# Fitting an antibody to a helix and its neighbouring loops on a glutaredoxin domain

This site on a glutaredoxin domain-containing protein mixes awkward chemistries. A helical face carries arginines and an aspartate beside hydrophobic side chains, while a glycine-rich loop next to it offers much of its backbone. An antibody has to cover the nonpolar surface without stranding the charges and peptide groups around it, which need partners once they lose their water.

Target sequence: MDLETLEPGRTVELYISPACPYCSAALKHFDARGVTYAVHDAQNDRAARDAMFRYTGGDPTVPAIVVDGVYVQSGWGSPPRG

Starting antibody Fv: VH: EVQLVESGGGLVQPGGSLRLSCAASGFTVDDYLIHWVRQAPGKGLEWVGWIYHKDGWLDYADSVKGRFTISADTSKNTAYLQMNSLRAEDTAVYYCARLNRDNNYWGQGTLVTVSS VL: DIQMTQSPSSLSASVGDRVTITCRASQDIGNNLAWYQQKPGKAPKLLIYSANKLQSGVPSRFSGSGSGTDFTLTISSLQPEDFATYYCQQYYTNPYTFGQGTKVEIK

The predicted pose of the binder on its target:
């Protein structure tokens, strides 16, 4: 799945840390493309962090990106970084 | 090659303090969750807590919350378990581990004995 | 906290036997379950993750099944090196809890 060309209408969830510049970059990209998303604060919300780890297998790298309930990647950019 | 080596175990009296080290090599300790898991003699495994140092994330088991502190030092590529107000039931082999779903690395363990 | 209950606590078996160990979670954990093997004086070794996925380098005689609350580790034909203690662990939510262990002994 190519997140950089993702079309509107998908269910997108991002697990983030508030000060993460890679998270900000991902959100800016989705905003520019008109993609709606839900943001989960993995740093400050334990339930969100647990949910993220269930997707990533314990990889703490943010942003962790889930599309239509499927974990796609951790990090942002080419190559993805967090 | 990924390695974790615990050190700092020993004999300590109840109420005392001890600091364990988890020296990492083959990866940067800040980039991963580093877990502490303990095992009392003849008993099962008990998760103690973890740190994700890059973003300052921490969590602890209720049995140790308020008494134990997990930290890391990037310059030494090492995680630490500071144990305060030690009790007899804290006697165990302490392991540090890097635990991802299918990519697990464990140290050899270090024995902590809390006894009068 | 999620309680993990293993059964049996110990068992005796002969080389070649089929061995089954069960693990029950106190709540639905989906497939967020691992199985570990531990030999005396050694750190635990991951056998199974995601309830039924075999870790690289683990012999195919090991298999895992189950989801939700009831999980099973099976050793299809027990080998001499399999005499050890086995632990399940949930990683659905913190604290990540282990079962009490199942010791597999030679008969």
């Amino acid at each position: 799945m190519d997140l950089e060309t993702l079309e509107p209408g998908r269910t997108v969830e991002l697990y983030i840390s508030p000060a993460c510049p890679y998270c900000s970059a991902a959100l800016k990209h989705f905003d520019a493309r008109g993609v709606t998303y839900a943001v989960h604060d993995a740093q400050n919300d334990r339930a969100a962090r647990d949910a993220m780890f269930r997707y990533t297998g314990g990889d703490p790298t943010v942003p962790a990106i889930v599309v239509d309930g499927v974990y796609v990647q951790s990090g942002w950019g080419s190559p993805p970084r967090g | 090659e990924v390695q974790l080596v615990e050190s700092g175990g020993g004999l300590v009296q109840p109420g005392g303090s001890l600091r364990l080290s988890c020296a990492a090599s083959g990866f940067t300790v800040d980039d991963y969750l580093i877990h502490w898991v303990r095992q009392a003699p003849g008993k099962g495994l008990e998760w103690v807590g973890w740190i994700y140092h890059k973003d300052g994330w921490l969590d602890y088991a209720d049995s140790v919350k308020g008494r134990f502190t997990i930290s890391a030092d990037t310059s030494k590529n090492t995680a630490y378990l500071q144990m305060n107000s030690l009790r007899a039931e804290d006697t165990a082999v302490y392991y540090c581990a890097r635990l991802n779903r299918d990519n697990n690395y464990w140290g050899q363990g270090t024995l902590v004995t809390v006894s009068s | 906290d999620i309680q993990m209950t293993q059964s049996p606590s110990s068992l005796s078996a002969s080389v070649g036997d089929r061995v089954t160990i069960t693990c029950r979670a106190s709540q639905d954990i989906g497939n967020n379950l691992a199985w570990y093997q531990q030999k005396p004086g050694k750190a635990p070794k991951l056998l199974i993750y995601s309830a039924n996925k075999l870790q690289s380098g683990v012999p195919s005689r090991f298999s895992g099944s189950g989801s939700g609350t009831d999980f099973t580790l099976t050793i299809s034909s027990l080998q001499p090196e399999d005499f050890a203690t086995y632990y399940c662990q949930q990683y659905y939510t913190n604290p990540y809890t282990f079962g009490q262990g199942t010791k597999v002994e030679i008969k």

All structures and effects on binding here are a prediction model's presumably reasonable guesses, and none has been measured. Antibody residues carry H: or L: for the heavy or light chain, target residues have no prefix, and numbering is sequential along each chain.

At the start, H:L33, H:W50, H:Y52 and H:W57 cover the patch around the target's F53 and P60. H:R101 reaches the backbone at the end of the helix, H:D59 pairs with R46, and the light chain meets D50 and R54. Each mutant is made from the working design, the best so far, and compared with it.

## 1. L:N32Y

L:N32Y, in CDR-L1, is predicted to boost binding. Both side chains lie against the target's R54, but an aromatic ring plausibly gives the arginine a broader surface to rest on than a small amide does. Elsewhere, H:D55 gains a hydrogen bond to S17. The tyrosine joins the working design.

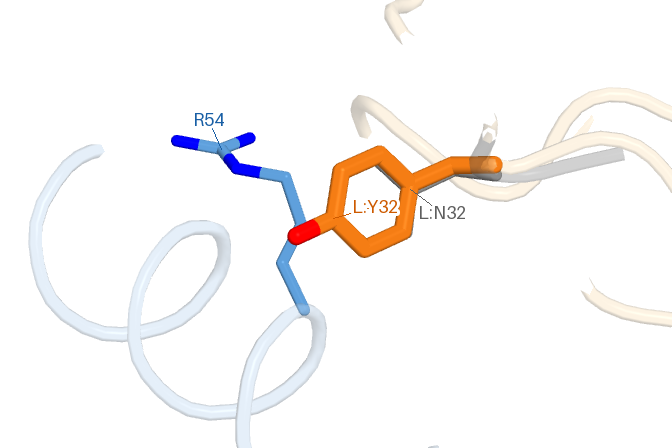
L:N32Y beside R54, with the old side chain gray, the new one orange and the target blue, as in all close-ups. These views use one predicted model apiece and draw its polar contacts as dashes; some don't hold up in repeat predictions, and the text doesn't count them.

## 2. L:T93R

With L:T93R in CDR-L3, predicted binding is essentially unchanged. In the working design, threonine only grazes D50 and R54. Arginine settles against D50 but forms no salt bridge, despite the complementary charge. The threonine stays.

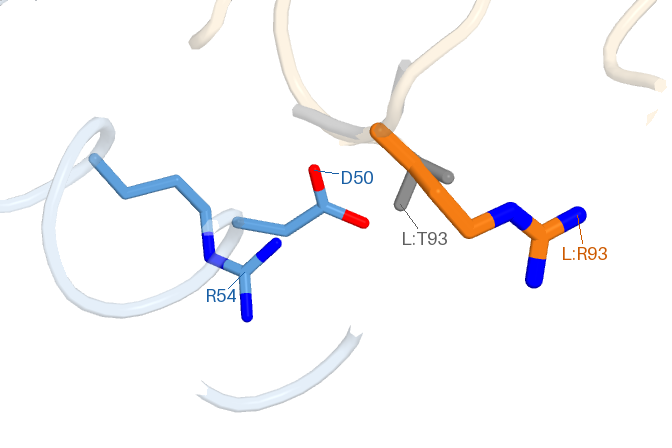
L:T93R with target residues D50 and R54.

## 3. H:N100D

The CDR-H3 mutation H:N100D is predicted to diminish binding. Asparagine skims the target loop from T56 to D59, and aspartate keeps most of that light contact. Its negative charge probably clashes with the target's D59, and a new contact between H:R101 and T56 does not compensate. The mutant is dropped.

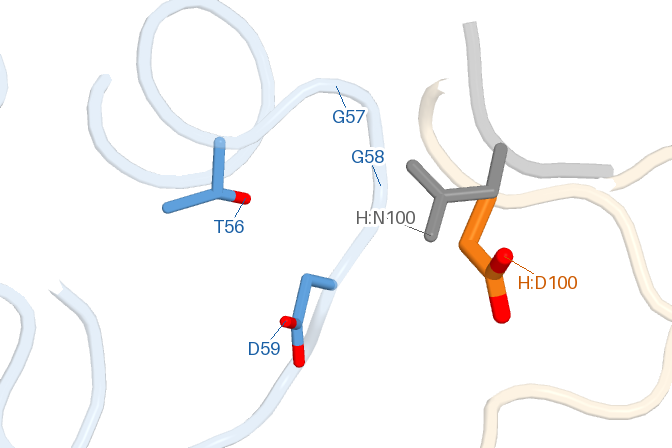
H:N100D beside target residues T56, G57, G58 and D59.

## 4. H:W57L and L:Y96F

Together, H:W57L and L:Y96F are predicted to diminish binding sharply. H:W57 in CDR-H2 normally spreads across A42, Q43, R49, M52, F53 and P60, whereas L:Y96 in CDR-L3 just brushes F53. The mutant cannot be placed reliably on the target, so its contacts are unknown. Losing the broad indole is the likelier cause, though the pair does not isolate it. Neither mutation is kept.

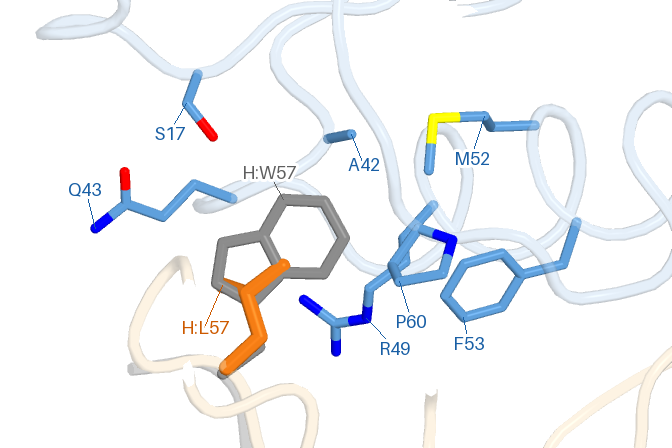
H:W57L laid onto the earlier design's pose, with target residues including Q43, R49, M52, F53 and P60.

## 5. H:Y32F and H:Y52R

Combining H:Y32F in CDR-H1 with H:Y52R in CDR-H2 is expected to diminish binding greatly. Both tyrosines sit by P60, H:Y52 closely and H:Y32 marginally, and no trustworthy arrangement emerges for the mutant. Proline rings pair well with aromatic faces, so arginine may be a poor substitute, but the lost H:Y32 hydroxyl could also matter. Both tyrosines remain.

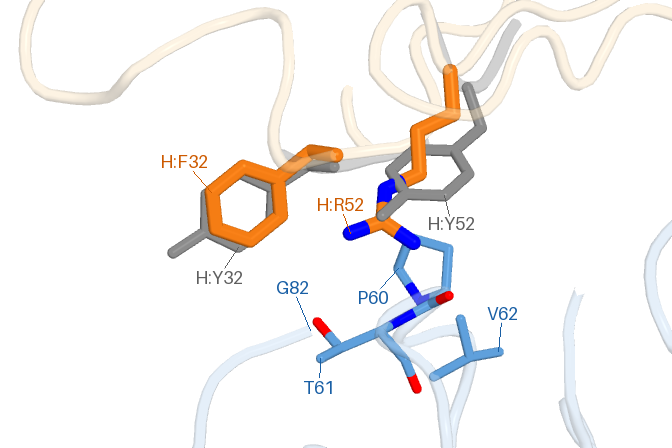
H:Y52R and H:Y32F with target residues P60, T61, V62 and G82.

## 6. H:N100R and L:N94S

H:N100R with L:N94S is predicted to boost binding. Where asparagine hardly reached the loop, H:R100 lies against the target's D59 and forms a salt bridge. That fits the setback with aspartate here: this position seems to prefer positive charge. In CDR-L3, L:S94 retains the backbone hydrogen bond to D50 and adds one from its side chain.

Further off, H:K54 bonds to the G82 backbone, H:D59 pairs with R49 and L:Y96 bonds to D50, while H:D55 loses S17 and H:W57 loses F53. With so much shifting, neither mutation can take sole credit. Both are carried forward.

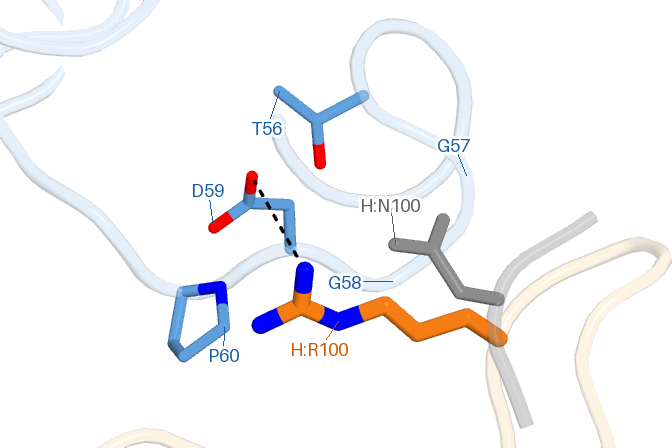
H:N100R beside the target stretch from T56 to P60.

## 7. H:L58T

H:L58T makes no appreciable difference to predicted binding. Although it lies between CDR-H2 residues that engage the target, neither leucine nor threonine makes a lasting contact, which probably explains the indifference. The working design keeps leucine.

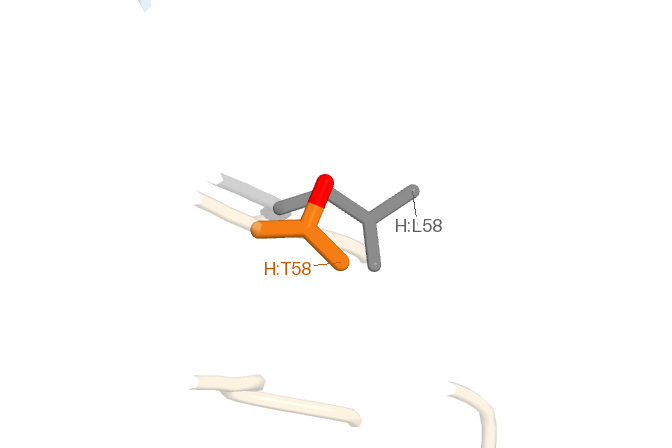
H:L58T, with no target residue close enough to be drawn.

## 8. H:D55L

A boost in binding is predicted for H:D55L in CDR-H2. Aspartate sits loosely near S17, Q43 and V62. With leucine, the backbone at this position hydrogen-bonds to Q43, and H:W57 also bonds to Q43 and regains F53. In exchange, H:W57 leaves V62, H:D59 loses its bridge to R49, and L:S94 loses its side-chain bond to D50.

Since leucine's new contact is through the backbone, the benefit may be indirect, with removal of the charge letting the loop seat better. The mutation is kept.

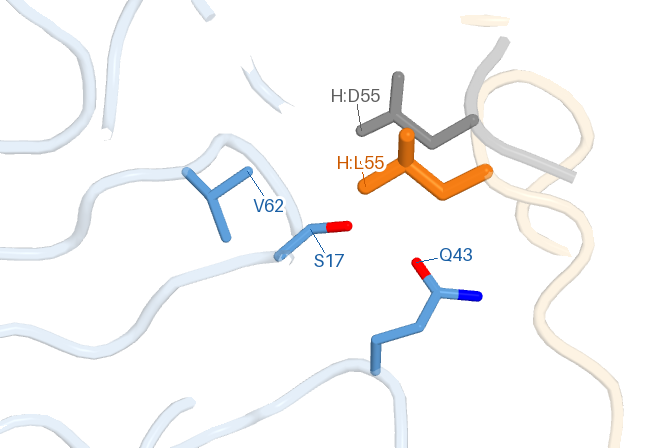
H:D55L with target residues S17, Q43 and V62.

## 9. H:R100K

Predicted binding holds steady with H:R100K. Lysine preserves the salt bridge to the target's D59 and also contacts G58, while H:W57 slips off P60. This suggests that the positive charge matters more than the group carrying it. Arginine stays.

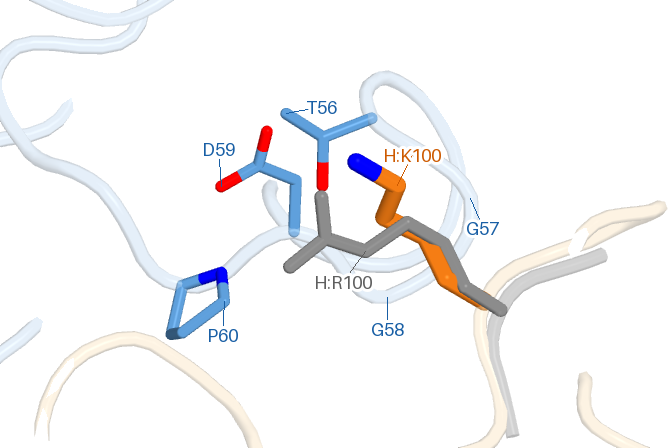
H:R100K with target residues T56 through P60.

## 10. L:G30D

L:G30D, in CDR-L1, is predicted to leave binding about where it was. Neither residue engages the target consistently, so the added carboxylate presumably faces solvent and finds none of the target's arginines. Glycine is retained.

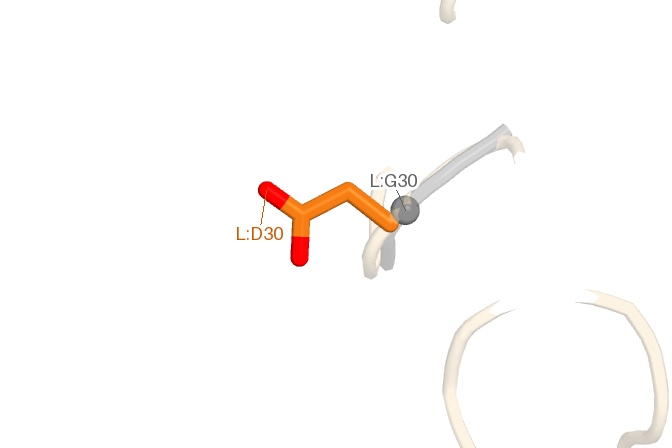
L:G30D, with no target residue near enough to show.

## 11. L:T93P

L:T93P is predicted to diminish binding. Threonine by now rests against D50, and proline keeps that contact while adding F53. L:Y32 gains a hydrogen bond to the R54 backbone, but H:W50 loses R49. These contacts do not clearly explain the decline; proline's constrained backbone may suit CDR-L3 poorly. The mutation is discarded.

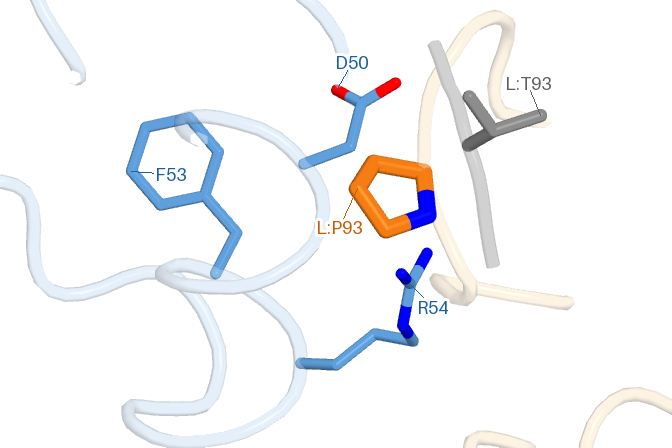
L:T93P with target residues D50, F53 and R54.

## 12. H:W57Y

H:W57Y is predicted to diminish binding severely. Tyrosine still meets Q43, R49 and F53, but gives up A42, M52, P60 and the hydrogen bond to Q43. H:R101 also loses its bond to the R54 backbone. This mutant isolates the position and suggests that aromatic character is insufficient: spanning the helix and the flanking loops seems to take the larger indole. Tryptophan stays.

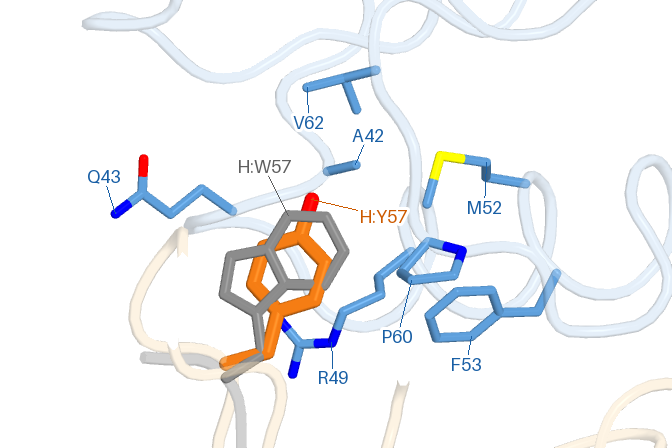
H:W57Y among target residues A42, Q43, R49, M52, F53, P60 and V62.

## 13. L:Y91D and L:T93R

The CDR-L3 pair L:Y91D and L:T93R is predicted to boost binding. L:D91, like the tyrosine before it, only grazes R54, and L:R93 rests on D50 as threonine did. Meanwhile, H:R101 moves a hydrogen bond from the backbone of Y55 to that of F53.

An acid near R54 and a base near D50 may improve the electrostatic match, although neither forms a salt bridge. L:T93R alone was neutral, but in an earlier background, so the gain cannot be assigned to L:Y91D. Both enter the working design.

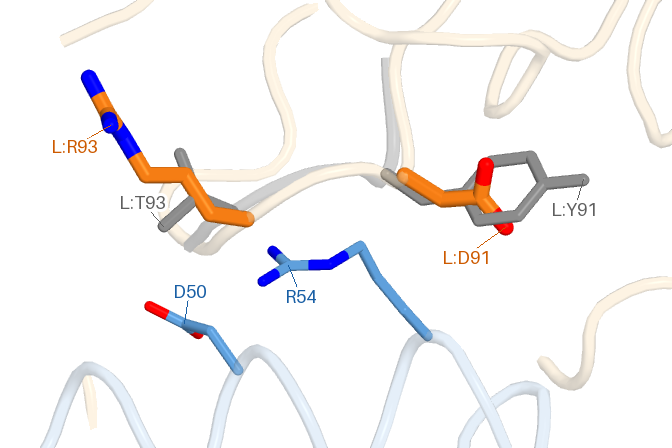
L:T93R and L:Y91D with target residues D50 and R54.

## 14. H:W57F and H:D59I

Pairing H:W57F with H:D59I in CDR-H2 is expected to diminish binding drastically. Phenylalanine lacks the indole's reach and its hydrogen-bond donor for Q43, and isoleucine cannot reproduce the salt bridge to R46. Either loss could contribute, and the modelled complex is too uncertain to show what replaces those contacts. Neither mutation is adopted.

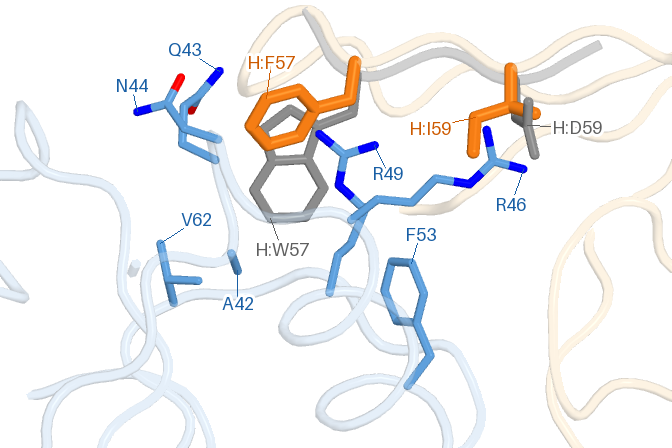
H:W57F and H:D59I laid onto the earlier design's pose, with target residues including Q43, R46, R49 and F53.

## 15. H:Y52S

H:Y52S is predicted to diminish binding. Serine scarcely reaches P60, which the tyrosine ring covered. H:L55 picks up P60 and H:L33 picks up G58, but H:W57 loses P60, and both H:L55 and H:W57 lose their hydrogen bonds to Q43. The tyrosine thus appears to help position the rest of CDR-H2, and it is retained.

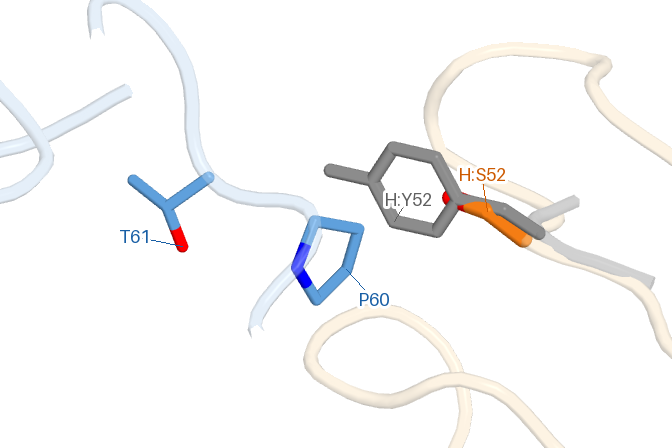
H:Y52S beside target residues P60 and T61.

## 16. H:L33N and L:Y92W

Binding is predicted to diminish steeply with H:L33N and L:Y92W. In the working design, H:L33 in CDR-H1 covers F53 and P60, while L:Y92 in CDR-L3 lies along R54 and bonds to it through its own backbone. A polar amide may be costly on the hydrophobic patch, or tryptophan may crowd R54. The mutant has no dependable binding geometry to distinguish these ideas, and it is set aside.

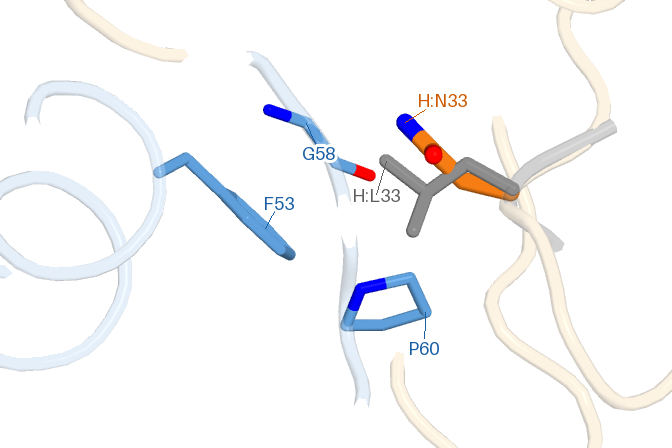
H:L33N laid onto the earlier design's pose, with target residues F53, G58 and P60.

## 17. H:L55D and L:R93P

H:L55D together with L:R93P is predicted to diminish binding by a wide margin. The mutations replace a residue whose backbone bonds to Q43 and another that rests on D50, and the resulting fit is too doubtful to interpret. Both incoming residues fared worse than their alternatives earlier, so disturbances in both chains may be combining. The working design is unchanged.

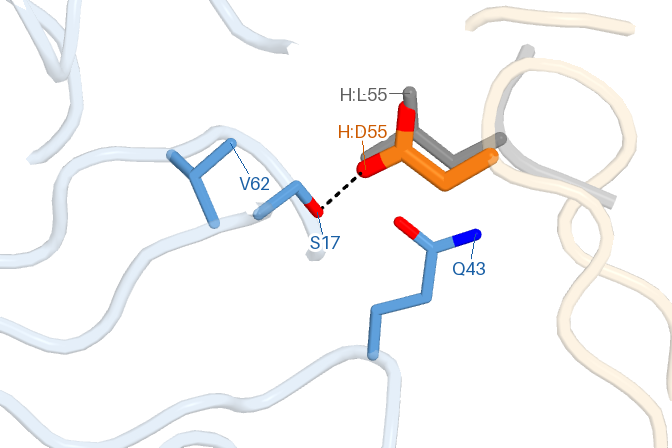
H:L55D with target residues S17, Q43 and V62.

## 18. H:L55D

On its own, H:L55D is predicted to diminish binding, though less than with L:R93P, which implies that proline added to the damage. Aspartate returns to its loose position near S17, Q43 and V62, and the hydrogen bonds to Q43 from this backbone and from H:W57 disappear. H:W57 recovers V62 and L:S94 its side-chain bond to D50, largely reversing the exchange seen in mutant 8. Leucine stays.

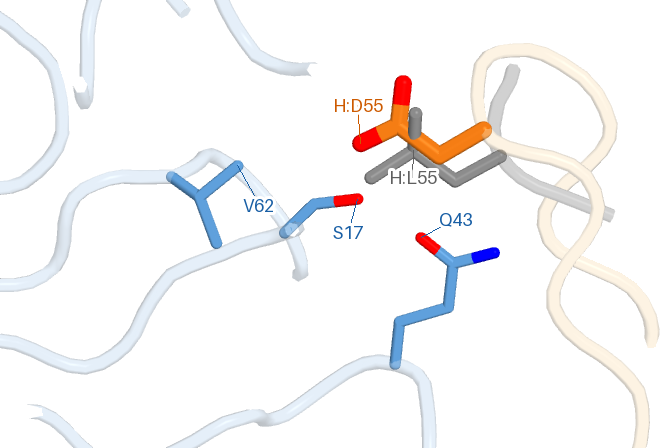
The reversion H:L55D beside target residues S17, Q43 and V62.

## The final design and what the target favors

The best design is mutant 13, carrying H:D55L, H:N100R, L:N32Y, L:Y91D, L:T93R and L:N94S. It is predicted to bind far better than the starting antibody, and its interface is modelled with confidence.

Final sequence: VH: EVQLVESGGGLVQPGGSLRLSCAASGFTVDDYLIHWVRQAPGKGLEWVGWIYHKLGWLDYADSVKGRFTISADTSKNTAYLQMNSLRAEDTAVYYCARLRRDNNYWGQGTLVTVSS VL: DIQMTQSPSSLSASVGDRVTITCRASQDIGNYLAWYQQKPGKAPKLLIYSANKLQSGVPSRFSGSGSGTDFTLTISSLQPEDFATYYCQQDYRSPYTFGQGTKVEIK

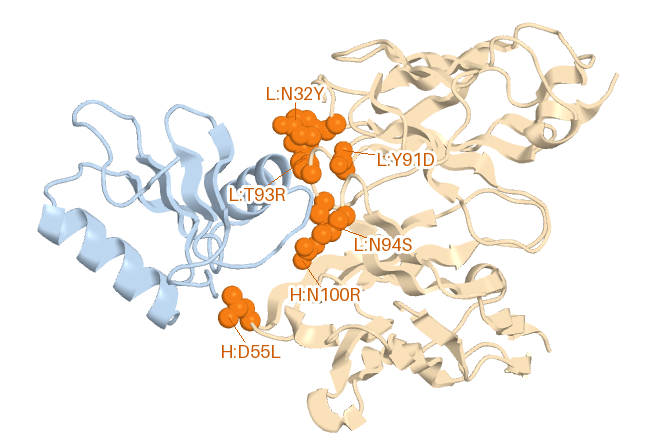
The whole final complex, with the target pale blue, the antibody pale orange and side chains that differ from the start as orange spheres.

The predictions favor a large aromatic and hydrophobic core over the target's F53 and P60. Tryptophan at H:57 and tyrosine at H:52 have the clearest support. H:L33 and H:W50 complete that surface, though neither was tested alone. Nearby, leucine is preferred to aspartate at H:55, apparently helping CDR-H2 hydrogen-bond to Q43.

Around the core, they favor arginine or lysine at H:100, facing the target's D59, and tyrosine at L:32 against R54. The best model also keeps H:R101 on the backbone at the helix end, H:D59 paired with R46 and L:Y92 along R54. L:D91, L:R93 and L:S94 suit the charged helix, with gains seen only in combinations.

The predictions argue against shrinking H:W57 or H:Y52, placing aspartate at H:55 or H:100, or putting proline at L:93. They show little to gain from the mutations tried at H:58 and L:30, which lie off the interface.